Engineer: The target is the bacterial ascorbate-specific phosphotransferase enzyme IIB component: MLKVIAACGSGMGSSQIIKMKIGKVFKKLGIDVTIQHNSVGEAKSQASSFDVVFCSEVLKSNFKRAEESGTIIIGLKNILSEQEMEEKVIEQIVNKK

The starting binder is a nanobody: QLQLVETGGGLVKPGGSLRLSCVVSGFVVRASGMAWVRQAPGKELEWVSSIFAIRGEIYYEDSVKGRFTISTDNAKNTLYLQMSSLKPEDTAVYYCARASTNYLRSVSTMAHWGQGTQVTVSS

Predicted starting complex, target first:
Amino acid sequence: MLKVIAACGSGMGSSQIIKMKIGKVFKKLGIDVTIQHNSVGEAKSQASSFDVVFCSEVLKSNFKRAEESGTIIIGLKNILSEQEMEEKVIEQIVNKK
Amino acid sequence: QLQLVETGGGLVKPGGSLRLSCVVSGFVVRASGMAWVRQAPGKELEWVSSIFAIRGEIYYEDSVKGRFTISTDNAKNTLYLQMSSLKPEDTAVYYCARASTNYLRSVSTMAHWGQGTQVTVSS
């Protein structure tokens, strides 16, 4: 079961919608996950204990240390796009060597 | 629907080798805790080996360490067990299984099972 964190500082409604969309994408792809959402600052401090971080593409640099320790960082150009989420999960999780 | 299909079993002499394969559909092998579990004639299920490829986690039951190697081929969504230096006590039906928790070293945490493949080690 992968531990997933969504790093998002926007209002609570946005955060819940993003969490729901990520869960739907992983369910469609047959990947068991637990999903937590936090502000970028809170996510940064915890990221190394997670398998996957979702964040805005422009904020990926906040997670460089976690990435170096093995955490997969998925940056989204559109944080509400299930299509982009699915494409990047396939690329970085499903098809990665 | 979830499917796990084991192949590669057979009859082999002591000291021989076999490679078991488990072809998976309906879920992603590298993103799952995966295991091999065996059942010798008249005995209970015994956990053999586990892998969680994304986490870099690999575990072996003590009696198979150094003889068995678990691995995955992510492009084929396939789990393997390379068995070498086989002994008569390795004779069993070998099952491929998906773990339902992140504790990978127990039969009790396995949720989805293949049909099994027979391995017989006999002189």
């Amino acid at each position: 079961m992968l531990k997933v964190i969504a790093a998002c500082g926007s209002g609570m409604g946005s955060s819940q919608i993003i969490k729901m969309k990520i869960g739907k994408v992983f369910k469609k792809l047959g990947i068991d996950v637990t999903i937590q959402h936090n502000s970028v600052g809170e996510a940064k401090s915890q990221a190394s204990s997670f398998d996957v971080v979702f964040c805005s593409e422009v904020l990926k640099s906040n997670f460089k240390r976690a990435e170096e320790s093995g955490t997969i960082i998925i940056g989204l150009k559109n944080i509400l796009s299930e299509q982009e989420m699915e494409e990047k999960v396939i690329e970085q999780i499903v098809n990665k060597k | 629907q979830l499917q796990l299909v084991e192949t590669g079993g057979g009859l082999v002499k002591p000291g021989g080798s076999l490679r078991l394969s488990c072809v998976v559909s309906g879920f992603v092998v590298r993103a799952s805790g995966m295991a091999w579990v065996r059942q010798a004639p008249g005995k209970e299920l015994e956990w053999v080996s586990s892998i969680f490829a994304i986490r870099g986690e690999i575990y072996y039951e003590d009696s198979v360490k150094g003889r068995f190697t678990i691995s995955t081929d992510n492009a084929k969504n396939t789990l393997y067990l390379q068995m070498s230096s086989l002994k008569p006590e390795d004779t069993a039906v070998y099952y491929c299984a998906r773990a339902s928790t992140n504790y990978l070293r127990s039969v009790s945490t396995m949720a989805h099972w293949g049909q099994g493949t027979q391995v017989t080690v006999s002189s």

How does it sit?

Analyst: Every structure and outcome here comes from computation, not experiment. Numbering is sequential along each chain, without an antibody scheme. The binder's CDR1 lies against target L2, G30, I31, I93 and V94. CDR2 meets target M1, L2 and D51, while CDR3 reaches target M1 and D32.

Engineer: Binder R98 in CDR3 forms a salt bridge with target D32. What does R98K do?

Analyst: It is predicted to stabilize the complex and becomes the running best. Lysine keeps the bridge, while binder R55 loses a hydrogen bond to the target M1 backbone. These contacts don't explain the gain.

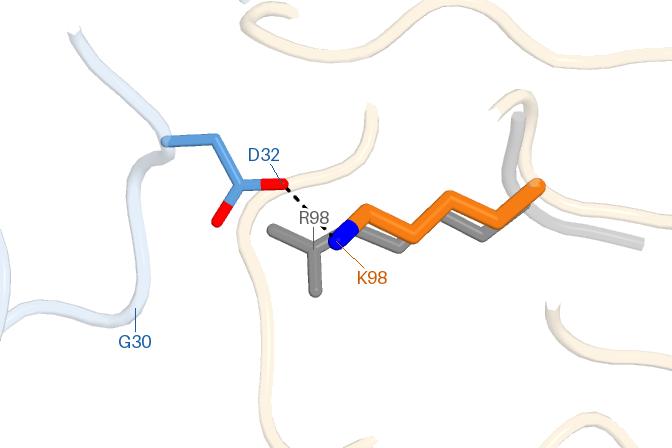
R98K beside target G30 and D32, with the old side chain gray, the new one orange and target residues blue. Each close-up shows one of several predicted models, with close polar atoms joined by dashes; the discussion ignores those that don't recur across predictions.

Engineer: Binder N102 in CDR3 hydrogen-bonds to the backbone of target M1. What about N102T?

Analyst: The substitution is predicted to be harmful. Threonine only grazes M1, probably because its hydroxyl cannot reach as far as the amide.

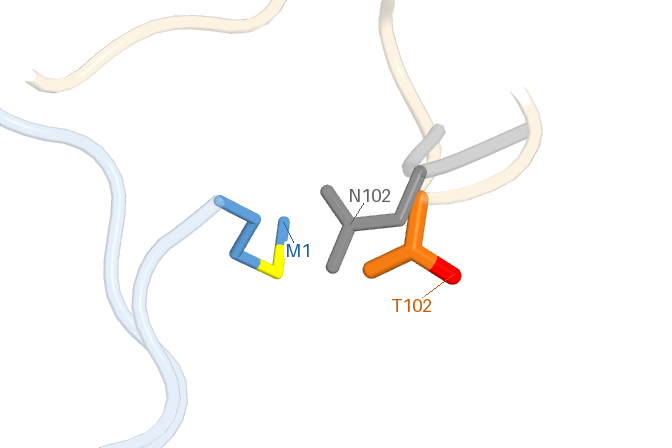
N102T beside target M1.

Engineer: In CDR2, binder R55 rests against target D51 and pairs with its charge. And R55S?

Analyst: That is predicted to destabilize the complex. Serine hardly meets D51, and although binder N102 settles against target M1, this apparently cannot make up for losing a long, positive side chain.

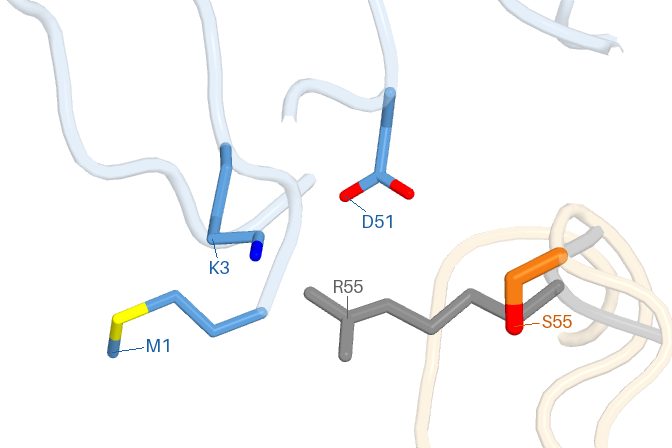
R55S with target M1, K3 and D51.

Engineer: Binder A31 in CDR1 nestles against target L2 and I31. How does A31S fare?

Analyst: It is predicted to be very harmful. Serine keeps the contact with L2 but loses I31. A hydroxyl is likely costly to bury between these hydrophobic side chains.

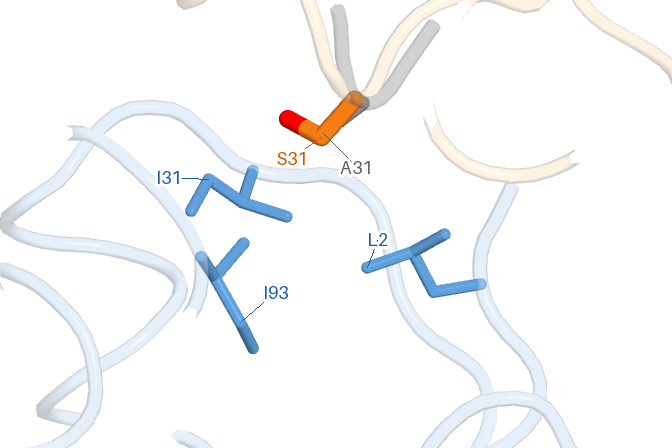
A31S among target L2, I31 and I93.

Engineer: Binder V28 in CDR1 touches target I31 and shares a backbone-to-backbone hydrogen bond with target G30. What happens with V28H?

Analyst: This candidate is predicted to destabilize the complex. Histidine contacts target I31 and V94 and bonds to the target L29 backbone, but the G30 bond disappears. The ring may shift the loop into a poorer fit.

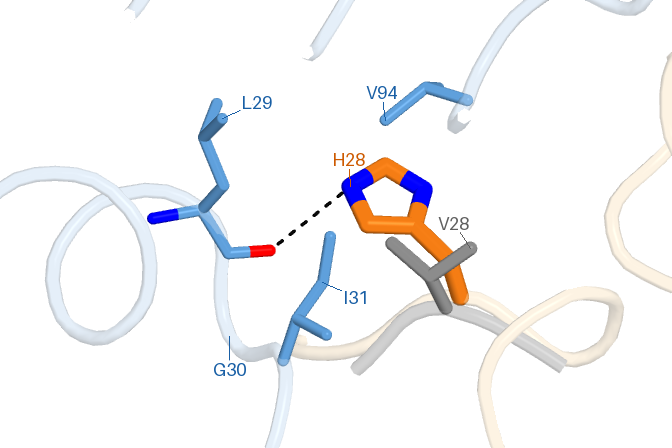
V28H with target L29, G30, I31 and V94.

Engineer: Binder S100 in CDR3 just brushes target M1. What of S100N?

Analyst: It is predicted to be harmless, with no gain, so it isn't kept. Binder N102 comes to rest on M1, but the new asparagine still only skims it, suggesting a peripheral position.

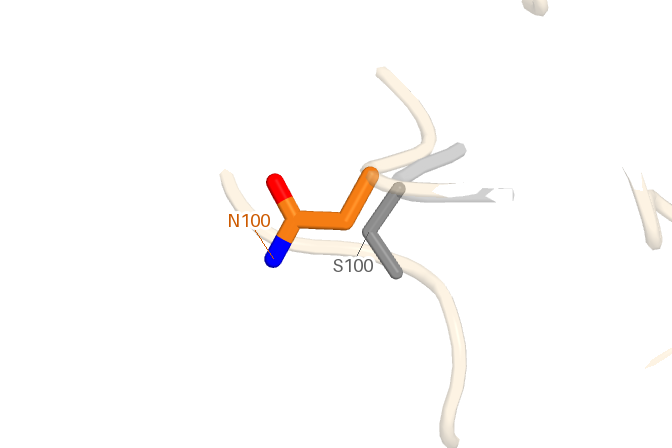
S100N, with no target residue close enough to draw.

Engineer: Back at binder V28, which meets target G30 and I31, what does V28A do?

Analyst: The predicted effect is harmful. Alanine still touches I31, and binder N102 gains contact with target M1, but the G30 bond goes and binder A31 leaves target L2. Since histidine also falls short, valine's shape may help seat CDR1.

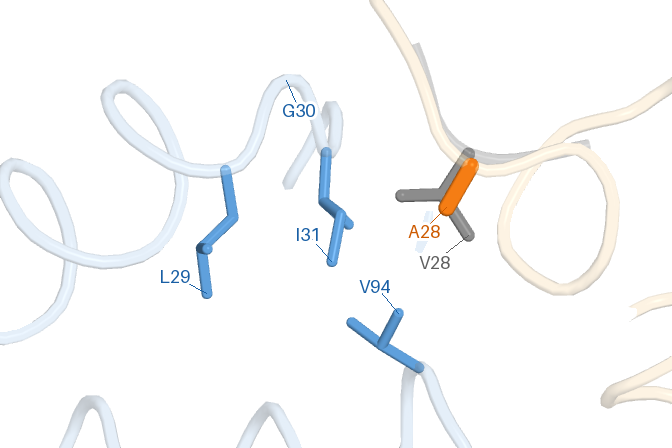
V28A with target L29, G30, I31 and V94.

Engineer: And S100D, where the binder's serine skims target M1?

Analyst: It is predicted to be neutral. Aspartate lands near the like charge of target D32, while binder N102 leans onto M1. Any repulsion seems to be small or offset.

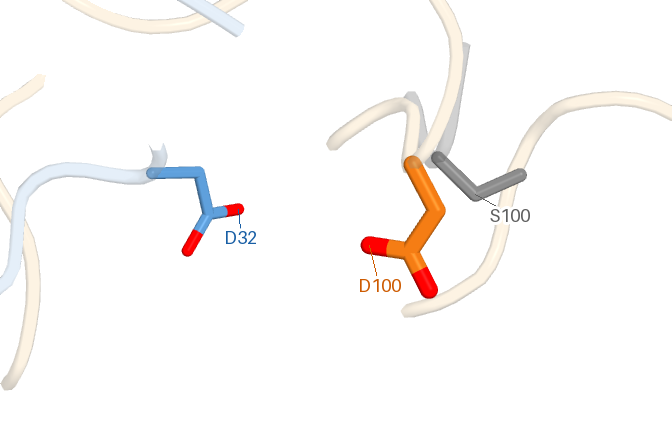
S100D near target D32.

Engineer: Binder G26 in CDR1 has only glancing contact with target G30. How about G26D?

Analyst: Predicted stability is about unchanged. Aspartate stays on the fringe of G30, probably facing solvent, and binder N102 again gains contact with target M1.

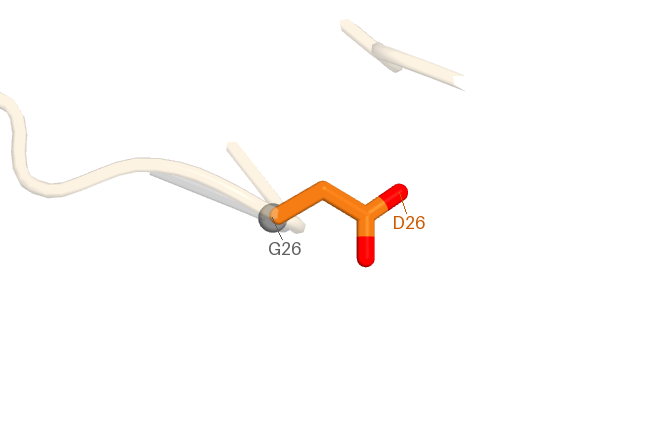
G26D, with no target residue near enough to show.

Engineer: Binder N102 bonds to the target M1 backbone. What does N102G do?

Analyst: That is predicted to destabilize the complex. Glycine makes no lasting target contact. Binder R55 regains its own bond to the M1 backbone, but this apparently doesn't replace asparagine's.

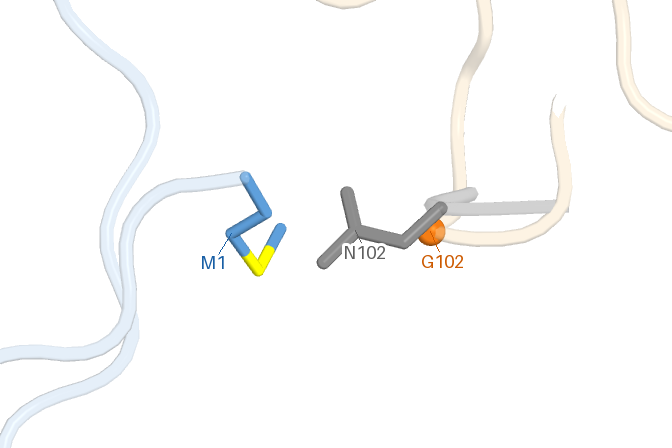
N102G beside target M1.

Engineer: Returning to binder G26, at the edge of target G30, what does G26R do?

Analyst: It is predicted to be harmless but no better. Arginine scarcely reaches G30, and binder N102 rests on target M1. Tolerance of either charge suggests that position 26 contributes little.

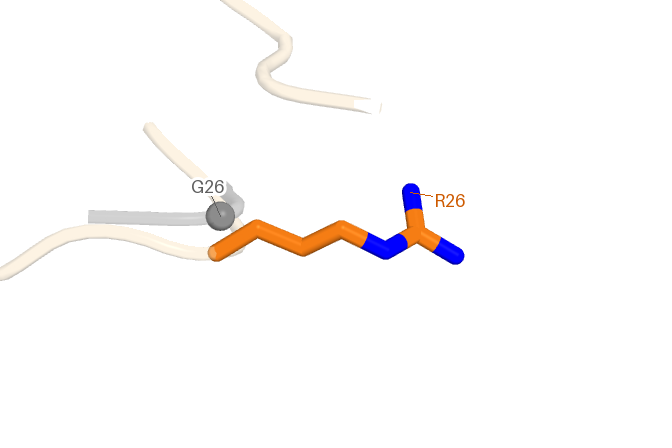
G26R, with no target residue within drawing range.

Engineer: Binder F52 in CDR2 lies against target M1 and L2. What comes of F52W?

Analyst: It is predicted to destabilize the complex severely. Tryptophan touches the same two residues, but binder A31 loses its contact with L2. The larger ring may crowd this spot and push CDR1 out of position.

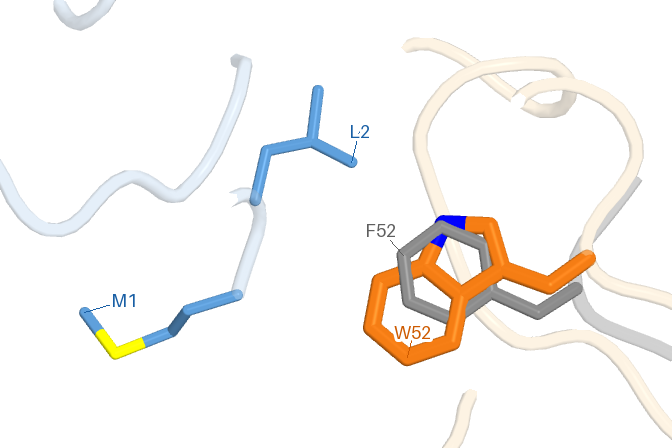
F52W with target M1 and L2.

Engineer: N102F puts a ring in place of the binder amide that bonds to target M1. What follows?

Analyst: The substitution is predicted to be harmful. Phenylalanine lies against target M1 and K3 but cannot supply the hydrogen bond. Threonine and glycine lose it too, making that bond the likely common factor.

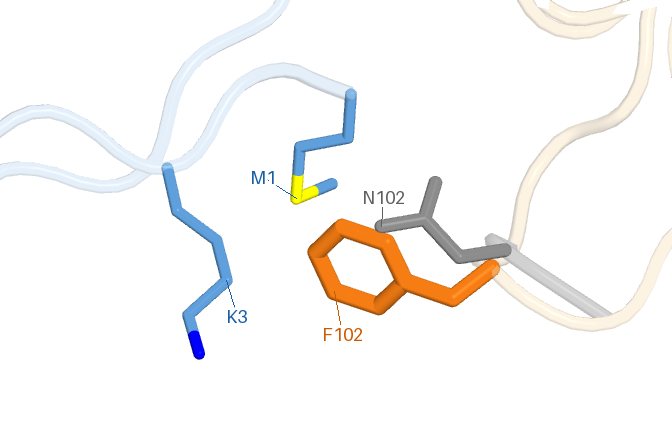
N102F with target M1 and K3.

Engineer: Binder R105 in CDR3 has no consistent contact with the target. What about R105T?

Analyst: This candidate is predicted to be neutral. Threonine doesn't engage the target either, which probably explains it. The running best still carries only R98K.

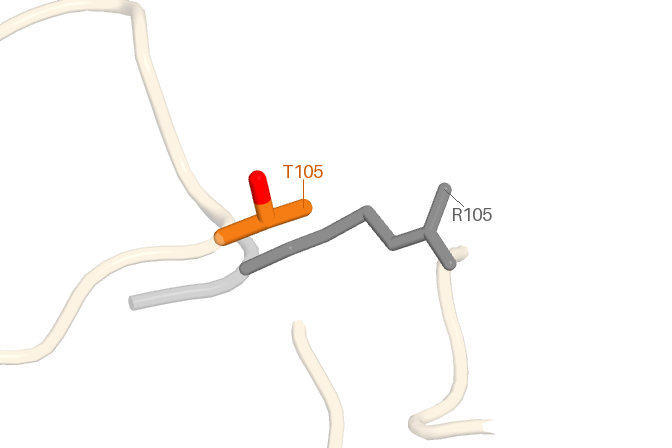
R105T, with no target residue close enough to draw.

Engineer: How does R55Y fare, given the binder arginine's packing and salt bridge with target D51?

Analyst: It is predicted to destabilize the complex greatly. No reliable binding arrangement emerges, so new contacts can't be described. As with serine, losing arginine's charge and flexible reach may matter.

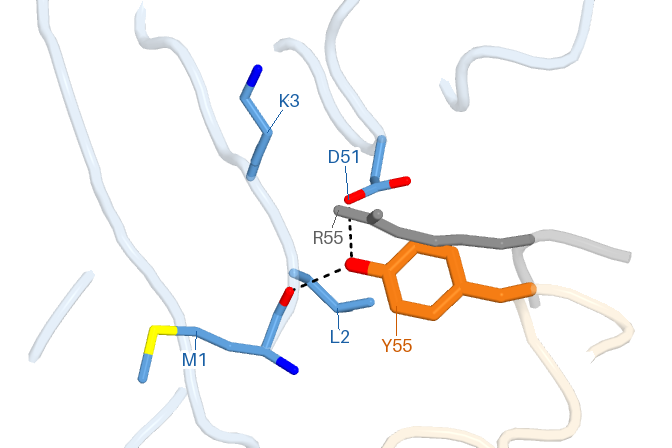
R55Y with target M1, L2, K3 and D51.

Engineer: Binder I54 in CDR2 sits among target L2, I72 and I93 in the running best. What does I54Y do?

Analyst: The predicted effect is very harmful. Tyrosine keeps all three contacts, touches target D51 and hydrogen-bonds to its backbone. Binder R55 also regains its bond to the target M1 backbone, and binder N102 rests against M1. The added contacts don't explain the loss, though a bulky ring with a polar tip may fit this hydrophobic patch poorly.

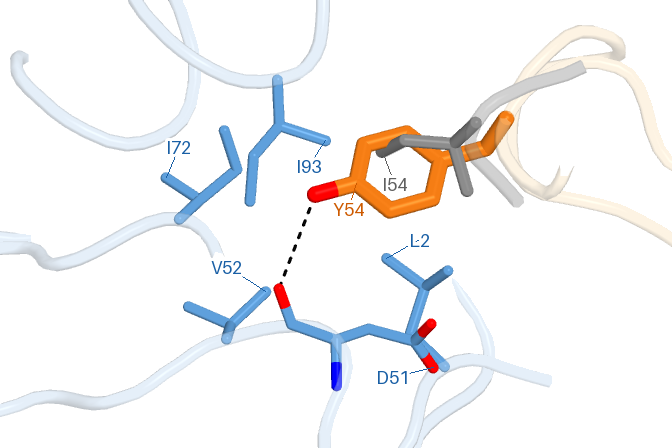
I54Y with target L2, D51, V52, I72 and I93.

Engineer: Back at binder F52, whose ring meets target M1 and L2, what about F52R?

Analyst: It is predicted to be helpful and joins R98K in the running best. Arginine trades the ring's packing for a hydrogen bond to the M1 backbone and a salt bridge with target D51. Binder R55 gives up its own bridge to D51 and bonds to the backbones of target S48 and F50, while binder R30 gains a bond to the target Q92 backbone. The benefit probably comes from this wider polar network, which neither phenylalanine nor tryptophan sets up.

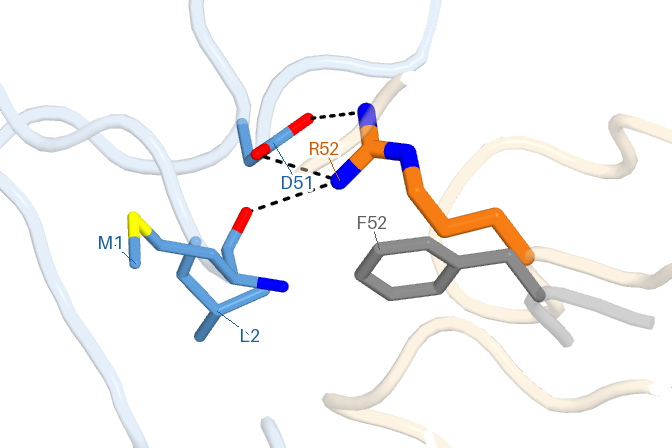
F52R with target M1, L2 and D51.

Engineer: Binder R52 now bonds to the target M1 backbone and pairs with target D51. How does R52K fare?

Analyst: This candidate is predicted to destabilize the complex sharply, so arginine stays. Lysine keeps both interactions, but binder R55 resumes its salt bridge with D51 and binder R30 loses its bond to target Q92. Positive charge alone seems insufficient. Arginine's broad, flat tip may organize its neighbours better, although the contacts don't fully account for so large a drop.

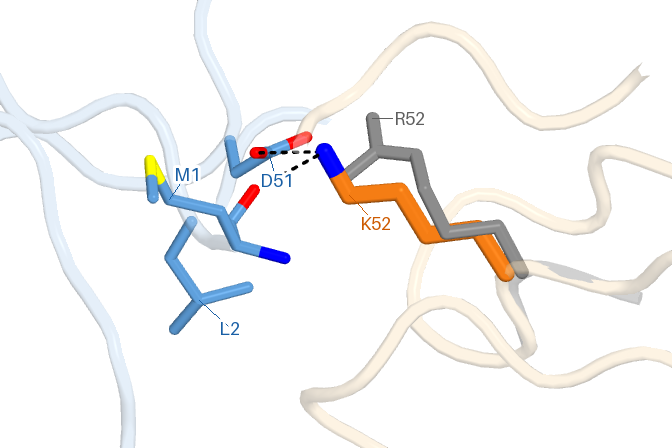
R52K with target M1, L2 and D51.

Engineer: With R52 in place, binder R105 still makes no lasting target contact. What does R105T do here?

Analyst: Again it is predicted to be harmless, without a gain, and it isn't kept. Threonine also stays clear of the target, suggesting that this position lies outside the interface in both backgrounds.

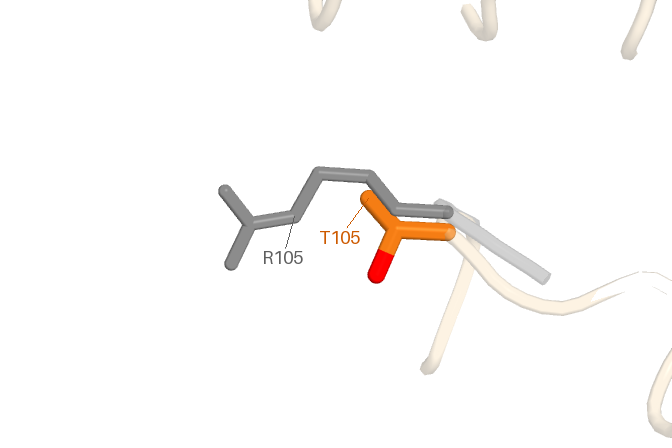
R105T, with no target residue near enough to show.

Engineer: Which design comes out best overall?

Analyst: The one carrying F52R and R98K: QLQLVETGGGLVKPGGSLRLSCVVSGFVVRASGMAWVRQAPGKELEWVSSIRAIRGEIYYEDSVKGRFTISTDNAKNTLYLQMSSLKPEDTAVYYCAKASTNYLRSVSTMAHWGQGTQVTVSS

It is predicted to form a far more stable complex than the starting design, and its interface is modelled with confidence.

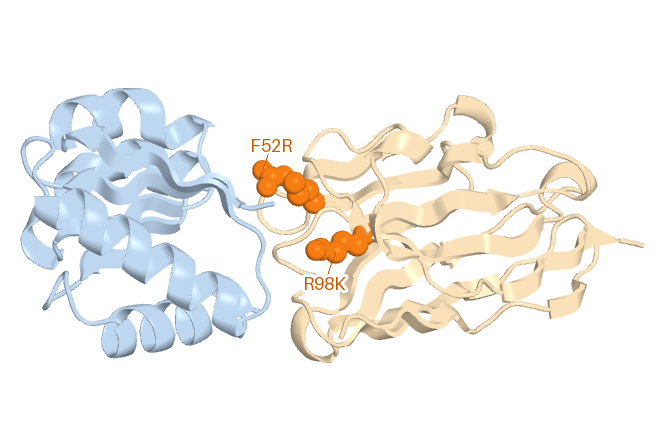
The whole final complex, with the target pale blue, the binder pale orange and the side chains changed by F52R and R98K as orange spheres.

Engineer: What does this target want from a binder?

Analyst: The predictions favor closely fitting aliphatic side chains on the target's hydrophobic patch. Binder V28 rests on target I31, binder A31 on target L2 and I31, and binder I54 on target L2 and I72.

Around that patch, they favor positive charges and hydrogen bonds to exposed backbone. Binder R52 links target D51 and the M1 backbone, and binder K98 pairs with target D32. Binder R55 lies against D51 and bonds to target T71 and the backbones of S48 and F50. Binder R30 bonds to the backbones of target Q92 and I93 and touches K96, while the amide of binder N102 holds the target M1 backbone. The two positive side chains aren't interchangeable: arginine is preferred at binder position 52 and lysine at 98.

The predictions argue against a hydroxyl at binder position 31, tyrosine at 54, tryptophan or lysine at 52, and alanine or histidine at 28. They also disfavor every tried replacement of binder R55 and N102. Binder positions 26, 100 and 105 tolerate the substitutions tried but show no predicted gain from them.